The target is the Bacillus swarming motility protein SwrAA: MGKKSSTIRKKIFEQLFQEMKKRDNSLHLSNVRVYKGVQFFCIYLANYTEIKHIDEICKIVIEDFFQYLLNNQKQNGMSLSDMKKTISAIQEITNVSSCEHLFDFSLSNLSLWAKLK

The starting binder is an antibody Fv: VH: QVQLQQPGAELVKPGASVKLSCKASGYTSNGYYMNWVKQRPGQGLEWIGNVFPGYGDINYNEKFKNKATLTVDTSSSTAYMQLSSLTSDDSAFYYCVRSQYIIFDYWGQGTLVTVSA VL: EIVMTQAAPSVPVTPGESVSISCRSSKSLRGAGGSSRLNWFLQRPGQSPQLLIYRASNRASGVPDRFSGSGSETAFTLRTSRVEAEDVGVYYCMQNLDYPLTFGSGTKLELK

Folding the sequences together gives this model.
Amino acid sequence: MGKKSSTIRKKIFEQLFQEMKKRDNSLHLSNVRVYKGVQFFCIYLANYTEIKHIDEICKIVIEDFFQYLLNNQKQNGMSLSDMKKTISAIQEITNVSSCEHLFDFSLSNLSLWAKLK
Amino acid sequence: QVQLQQPGAELVKPGASVKLSCKASGYTSNGYYMNWVKQRPGQGLEWIGNVFPGYGDINYNEKFKNKATLTVDTSSSTAYMQLSSLTSDDSAFYYCVRSQYIIFDYWGQGTLVTVSA
Amino acid sequence: EIVMTQAAPSVPVTPGESVSISCRSSKSLRGAGGSSRLNWFLQRPGQSPQLLIYRASNRASGVPDRFSGSGSETAFTLRTSRVEAEDVGVYYCMQNLDYPLTFGSGTKLELK
Repeated sequence: MGKKSSTIRKKIFEQLFQEMKKRDNSLHLSNVRVYKGVQFFCIYLANYTEIKHIDEICKIVIEDFFQYLLNNQKQNGMSLSDMKKTISAIQEITNVSSCEHLFDFSLSNLSLWAKLK
Repeated sequence: QVQLQQPGAELVKPGASVKLSCKASGYTSNGYYMNWVKQRPGQGLEWIGNVFPGYGDINYNEKFKNKATLTVDTSSSTAYMQLSSLTSDDSAFYYCVRSQYIIFDYWGQGTLVTVSA
Repeated sequence: EIVMTQAAPSVPVTPGESVSISCRSSKSLRGAGGSSRLNWFLQRPGQSPQLLIYRASNRASGVPDRFSGSGSETAFTLRTSRVEAEDVGVYYCMQNLDYPLTFGSGTKLELK
């Protein structure tokens, strides 16, 4: 789990989330469920990764977070719809290109749906 | 094309210091750590530490905290590692390695440091 | 500090054979999402290490599909099918869960 103190984790969370708010040009965070989902992402990063800066967020980070959400669905209370909206918002705010084949939630994306079961 | 250029060899005297360079090209450095790894000839690998350019974040393996000093010059895209108070135990290859999150994808060719009277 | 153990210092192999290389960690490498923070590298003679596998089972870009990784928690395996001459070298596992990052001692793959 994390080796960082709770004070350090809280500082990292605050730093990450403030930067996410600054970069939210399309106002994704005006949606309450997306707001909570992006908060949860920043908490996840602070608690379970060495990530401190928004520029460290890449495709693989977002993939690992999505797998975390799936593995902990009962505990996090997020529907699949909430997960999809949250991931899409994270991709846009962090500018992780969808051209890199990150996540396409269309019904035609068979490889993604296989991962979801 | 990602390249990490390191000088091939350094010959130094015991008790002196040496400053090793790693010039990065072919990518933007924001979002990537530069790591340093030691390998004595015919031996395994030891992680020394890393630096995140632009933010000044530095992490050291405690074993090397009093031996190595990591810096970066963002204007020249060059990472540096200074090794101090050199002894024969410091004779080794020293690699710079780019990482993003958990991915260590490009290694420099390494600099062979030889400490000889 | 997480200790990485590669019990076999070398593995002799005939070209075309399949071979497995083992790595163990002193602590579970399972990240919060269930993926393992384990990388595999190949260091060919006279070269710097090259990334083969990340997250225990994902091939790095440009790595032939004859390489595969498996395992979880504390026990991991790198497998290469149909060994070729270019596969000769020293294979290292590395954990990227906690600082300091640590490597296994290496397993040398040698042609018989």

Heavy- and light-chain residues carry the prefixes H: and L:, target residues carry none, and numbering runs sequentially along each chain. All structures and binding changes here are computational predictions, not observations.

The site has a polar stretch around H53, D55 and E56, which faces CDR-H1 and CDR-H2. CDR-H3 covers a more hydrophobic patch formed by I51, C58, I60 and V61. The light chain meets the acidic pair E63 and D64 and the rings of Y48 and Y68. Each design is made from the parent, meaning the best design so far.

## Design 1: CDR-H2

H:Y55->F is a large predicted regression from the parent. The tyrosine rests against H53 and hydrogen-bonds to D55. Phenylalanine keeps the ring but lacks the hydroxyl, and the variant cannot be placed confidently on the target. A wholly nonpolar ring may suit this polar stretch poorly. The edit is dropped.

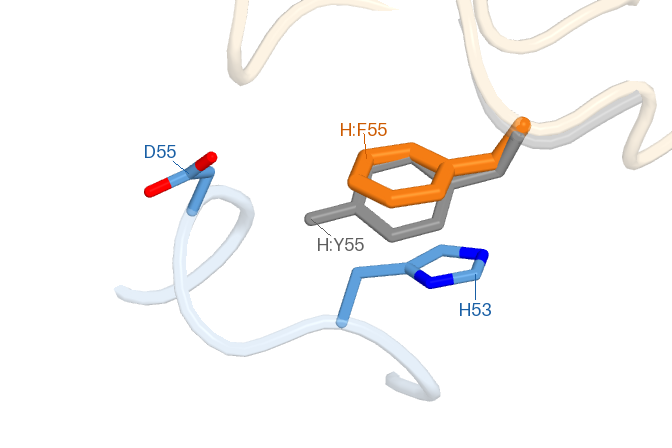
H:Y55->F beside H53 and D55, with the old side chain in gray, the new one in orange and target residues in blue. Each close-up shows one of several predicted models, with close polar atoms joined by dashes; only those that persist from model to model count as bonds in the text.

## Design 2: CDR-H2 and CDR-H3

For H:N59->E with H:Y101->F, the computed verdict is strongly destabilizing for binding. H:N59 has no lasting contact, while H:Y101 lies against I51, I60 and V61 and hydrogen-bonds to D64. No reliable pose emerges. Losing that bond could hurt, as could adding negative charge against an acidic site. Neither edit is kept.

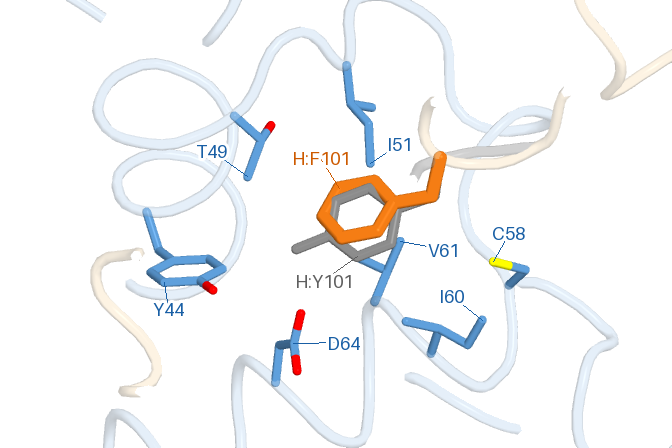
H:Y101->F among I51, I60, V61 and D64.

## Design 3: CDR-H3 and CDR-L3

With H:Q100->K and L:N96->D, the binder is predicted to underperform the parent. H:Q100 sits against C58, and L:N96 has no regular partner on the target. Both edits turn a neutral amide into a charge, which can be costly to bury, but the new pose is too uncertain to show a cause. The parent stays.

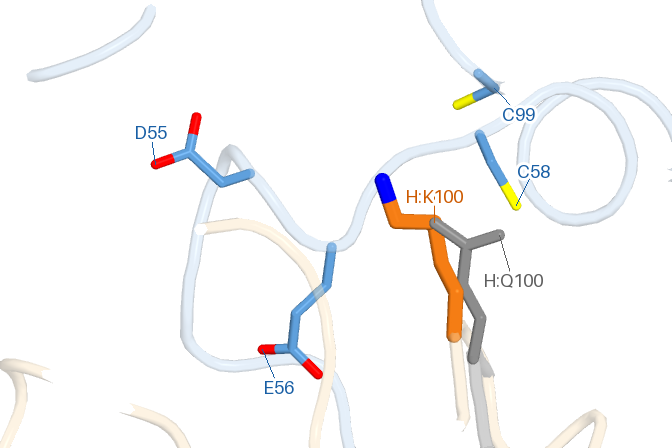
H:Q100->K near D55, E56 and C58.

## Design 4: CDR-L2

Checked in silico, L:R55->L looks like a downgrade. The arginine leans on I60 and forms salt bridges with E63 and D64. Leucine's placement is unresolved, but it cannot pair with either acid, so the missing charge is the likely cost. Arginine is retained.

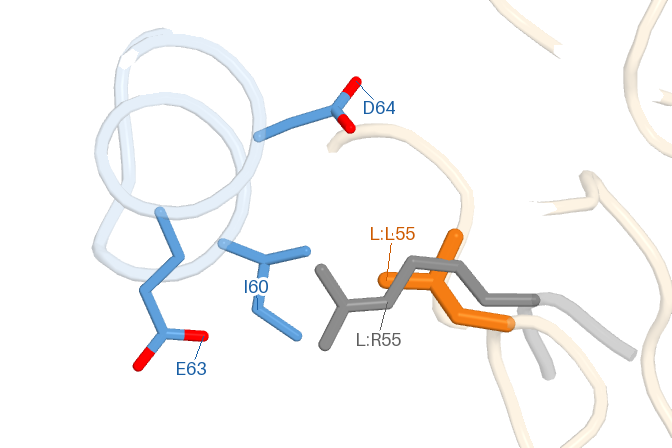
L:R55->L beside I60, E63 and D64.

## Design 5: CDR-L1 and CDR-L2

The computed outcome of L:G34->L, L:S35->D and L:R55->M is strongly negative for binding. In the parent, L:G34 grazes N71 and L:S35 just reaches D64. The variant has no dependable pose, but methionine cannot make arginine's salt bridges, and the new aspartate may repel D64. All three edits are discarded.

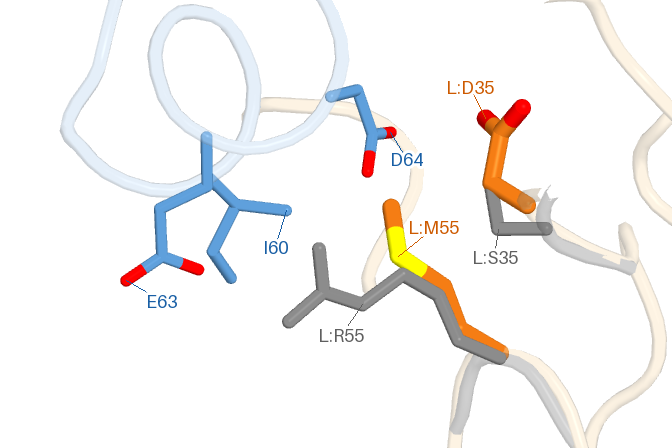
L:R55->M and L:S35->D overlaid on the parent's pose, near I60, E63 and D64.

## Design 6: CDR-L1

L:A32->F is a predicted regression from the parent. Alanine's methyl group nestles against Y48 and Y68. Another ring might seem a natural partner for those tyrosines, yet the variant finds no convincing pose, perhaps because there is too little room. Alanine stays.

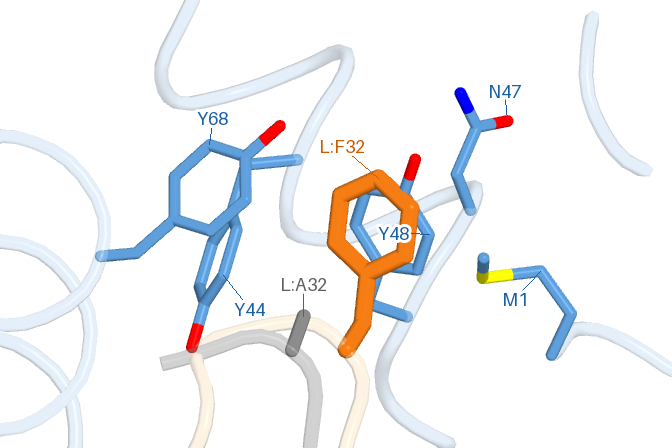
L:A32->F overlaid on the parent's pose, near Y44, Y48 and Y68.

## Design 7: CDR-H2, CDR-L1 and CDR-L2

For H:Y55->F, L:A32->L and L:R55->Q, the modelled verdict is strongly destabilizing for binding. The edits remove the hydroxyl that bonds to D55, add bulk beside Y48 and Y68, and take away the charge facing E63 and D64. The new contacts are uncertain. H:Y55->F is very damaging alone, so this design says little about the other two edits. None is kept.

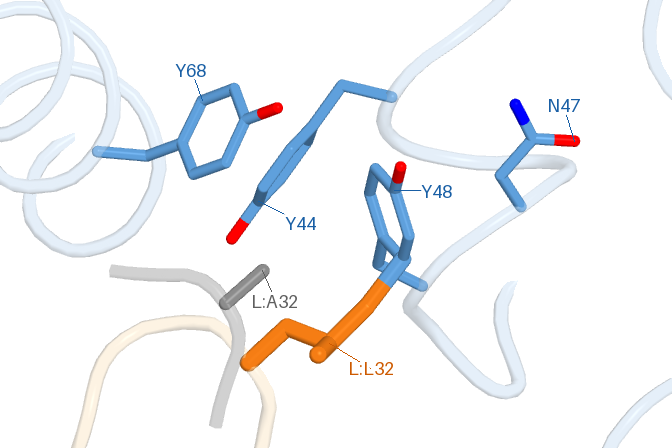
L:A32->L among Y44, N47, Y48 and Y68.

## Design 8: CDR-H1 and CDR-H2

With H:Y33->K and H:Y55->H, the binder is predicted to outperform the parent. H:Y33 touches and hydrogen-bonds to E56, and lysine replaces this with a salt bridge. Histidine at H:55 still rests on H53, and hydrogen-bonds to it instead of D55.

Charge pairing plausibly helps, though neither edit is isolated. The result also refines the lesson of design 1: the bond from H:55 to D55 is dispensable here, where the ring remains polar. This design becomes the parent.

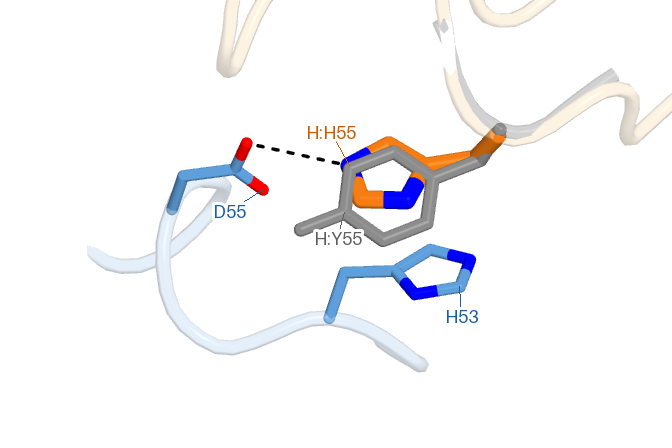
H:Y55->H beside H53 and D55.

## Design 9: CDR-H1

Checked in silico, H:K33->R looks like an upgrade. Arginine keeps the salt bridge to E56 and adds a hydrogen bond to the backbone of E50. Its longer reach and broad guanidinium group probably let it serve both partners.

Elsewhere, L:R37 gains a hydrogen bond to the backbone of Y48, and H:D57 pairs with K52. Against that, H:D57 comes near the like-charged E56, and H:H55 loses its hydrogen bond to H53. The edit is carried forward.

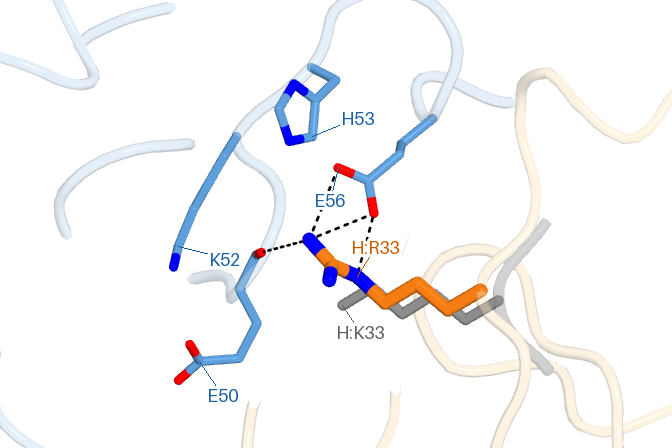
H:K33->R among E50, K52, H53 and E56.

## Design 10: CDR-L3

The computed outcome of L:L97->F is essentially flat for binding. Neither leucine nor phenylalanine makes a lasting contact with the target here, which probably explains the indifference. The parent is unchanged.

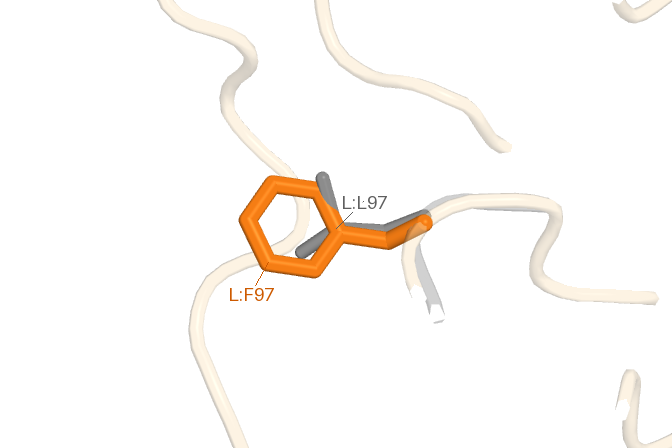
L:L97->F, with no target residue close enough to draw.

## Design 11: CDR-H3 and CDR-L1

H:Q100->H, L:G34->W and L:S35->G together give a large predicted regression. Histidine keeps the contact with C58, but its hydrogen bond goes to the backbone of E56, whereas the parent's glutamine bonds to that of D55. Tryptophan trades a glancing contact with N71 for packing against Y44 and Y48. Glycine gives up the hydrogen bond that L:S35 now makes to D64, and L:D98 ends up near the like-charged E50.

The lost bond, the repulsion or a change in loop flexibility may outweigh the added packing. The edits are dropped.

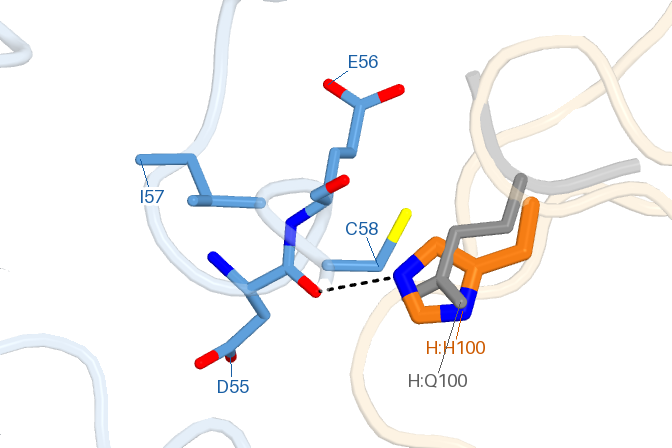
H:Q100->H beside D55, E56 and C58.

## Design 12: CDR-H2 and CDR-L3

For H:F52->H, L:L97->F and L:D98->E, the predicted verdict is stabilizing for binding. Histidine preserves phenylalanine's packing against H53 and E56 and adds a hydrogen bond to D55. The two light-chain positions, previously without steady partners, reach the target's N-terminus: L:F97 rests on M1, and L:E98 brushes M1 and G2. H:D57 loses both its salt bridge to K52 and its close approach to E56.

A polar ring plausibly suits H:52, and L:L97->F does little alone, but the credit cannot be divided. All three edits enter the parent.

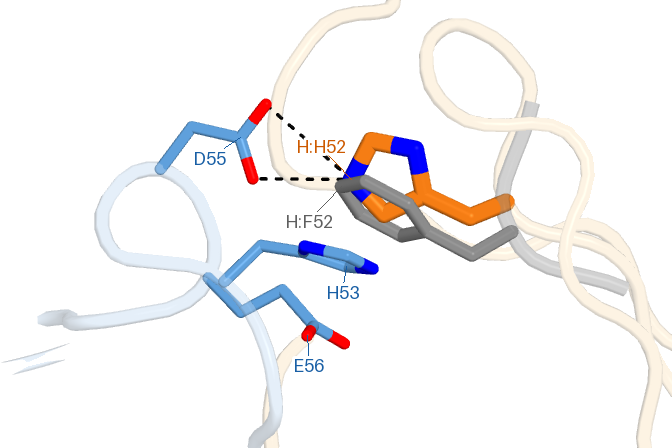
H:F52->H beside H53, D55 and E56.

## Design 13: CDR-H3

Checked in silico, H:Y101->N with H:I103->V looks like a downgrade. The parent's tyrosine spans T49, I51, C58, I60 and V61 and hydrogen-bonds to D64, whereas asparagine reaches only V61. Valine loses isoleucine's contact with I60. H:G31 gains a backbone hydrogen bond with D55, while L:R37 loses its bond to Y48. Shrinking both side chains probably leaves the hydrophobic patch poorly covered. Neither edit is kept.

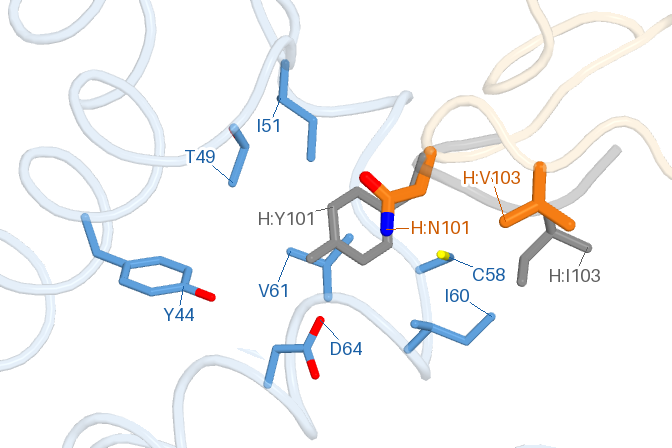
H:Y101->N and H:I103->V near T49, I51, C58, I60, V61 and D64.

## Design 14: CDR-H3 and CDR-L1

The computed outcome of H:Y101->H, H:I102->L and L:A32->P is positive for binding. Histidine stays against T49 and V61, gives up tyrosine's other contacts, including the bond to D64, and instead touches and hydrogen-bonds to E50. Leucine also rests on E50, where isoleucine has no steady contact. Proline keeps alanine's contacts with Y48 and Y68 and adds Y44.

Engaging E50 may compensate for the smaller ring, and compact proline may fit where phenylalanine seems not to, though no edit is tested alone. All three are kept.

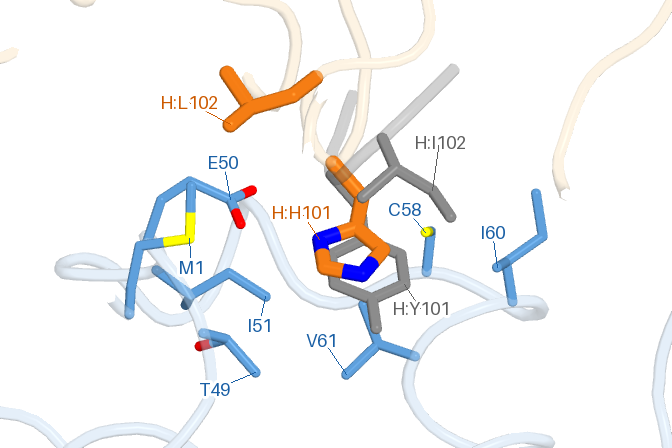
H:Y101->H and H:I102->L near T49, E50, I51 and V61.

## The final design and the target's preferences

Design 14 is the best overall and is predicted to bind far better than the start. It carries H:Y33->R, H:F52->H, H:Y55->H, H:Y101->H, H:I102->L, L:A32->P, L:L97->F and L:D98->E.

Its sequence is: VH: QVQLQQPGAELVKPGASVKLSCKASGYTSNGYRMNWVKQRPGQGLEWIGNVHPGHGDINYNEKFKNKATLTVDTSSSTAYMQLSSLTSDDSAFYYCVRSQHLIFDYWGQGTLVTVSA VL: EIVMTQAAPSVPVTPGESVSISCRSSKSLRGPGGSSRLNWFLQRPGQSPQLLIYRASNRASGVPDRFSGSGSETAFTLRTSRVEAEDVGVYYCMQNFEYPLTFGSGTKLELK

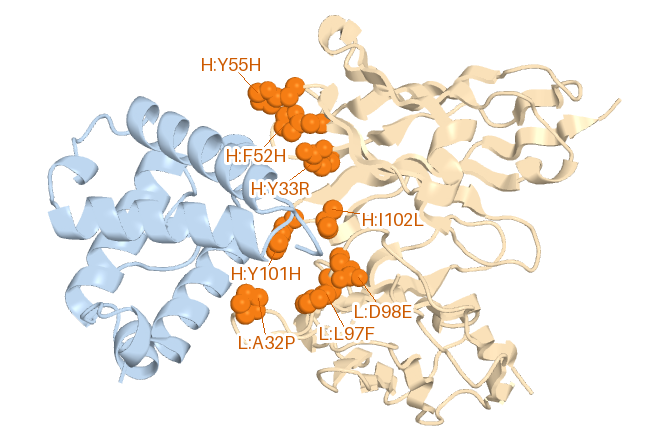
The final complex, with the target in pale blue, the binder in pale orange and side chains that differ from the start as orange spheres.

The predictions favor arginines placed against the target's acids: H:R33 at E56 and L:R55 at D64, each supported by a single-edit comparison. Around H53 and D55 they favor polar rings at H:52 and H:55, although both histidines arrive alongside other edits.

In CDR-H3, the evidence comes only from combined edits. It points to a hydrogen-bonding ring at H:101 over T49 and V61, with H:Q100 on C58, H:L102 on E50 and H:I103 on I60. In CDR-L1, the favored arrangement has a compact residue at L:32 among the tyrosines, glycine at L:34, and serine at L:35 bonding to D64.

The predictions argue against phenylalanine at H:55 or L:32 and against an uncharged residue at L:55. More tentatively, they disfavor bulk at L:34, an acid at L:35, and shrinking H:101 and H:103 together.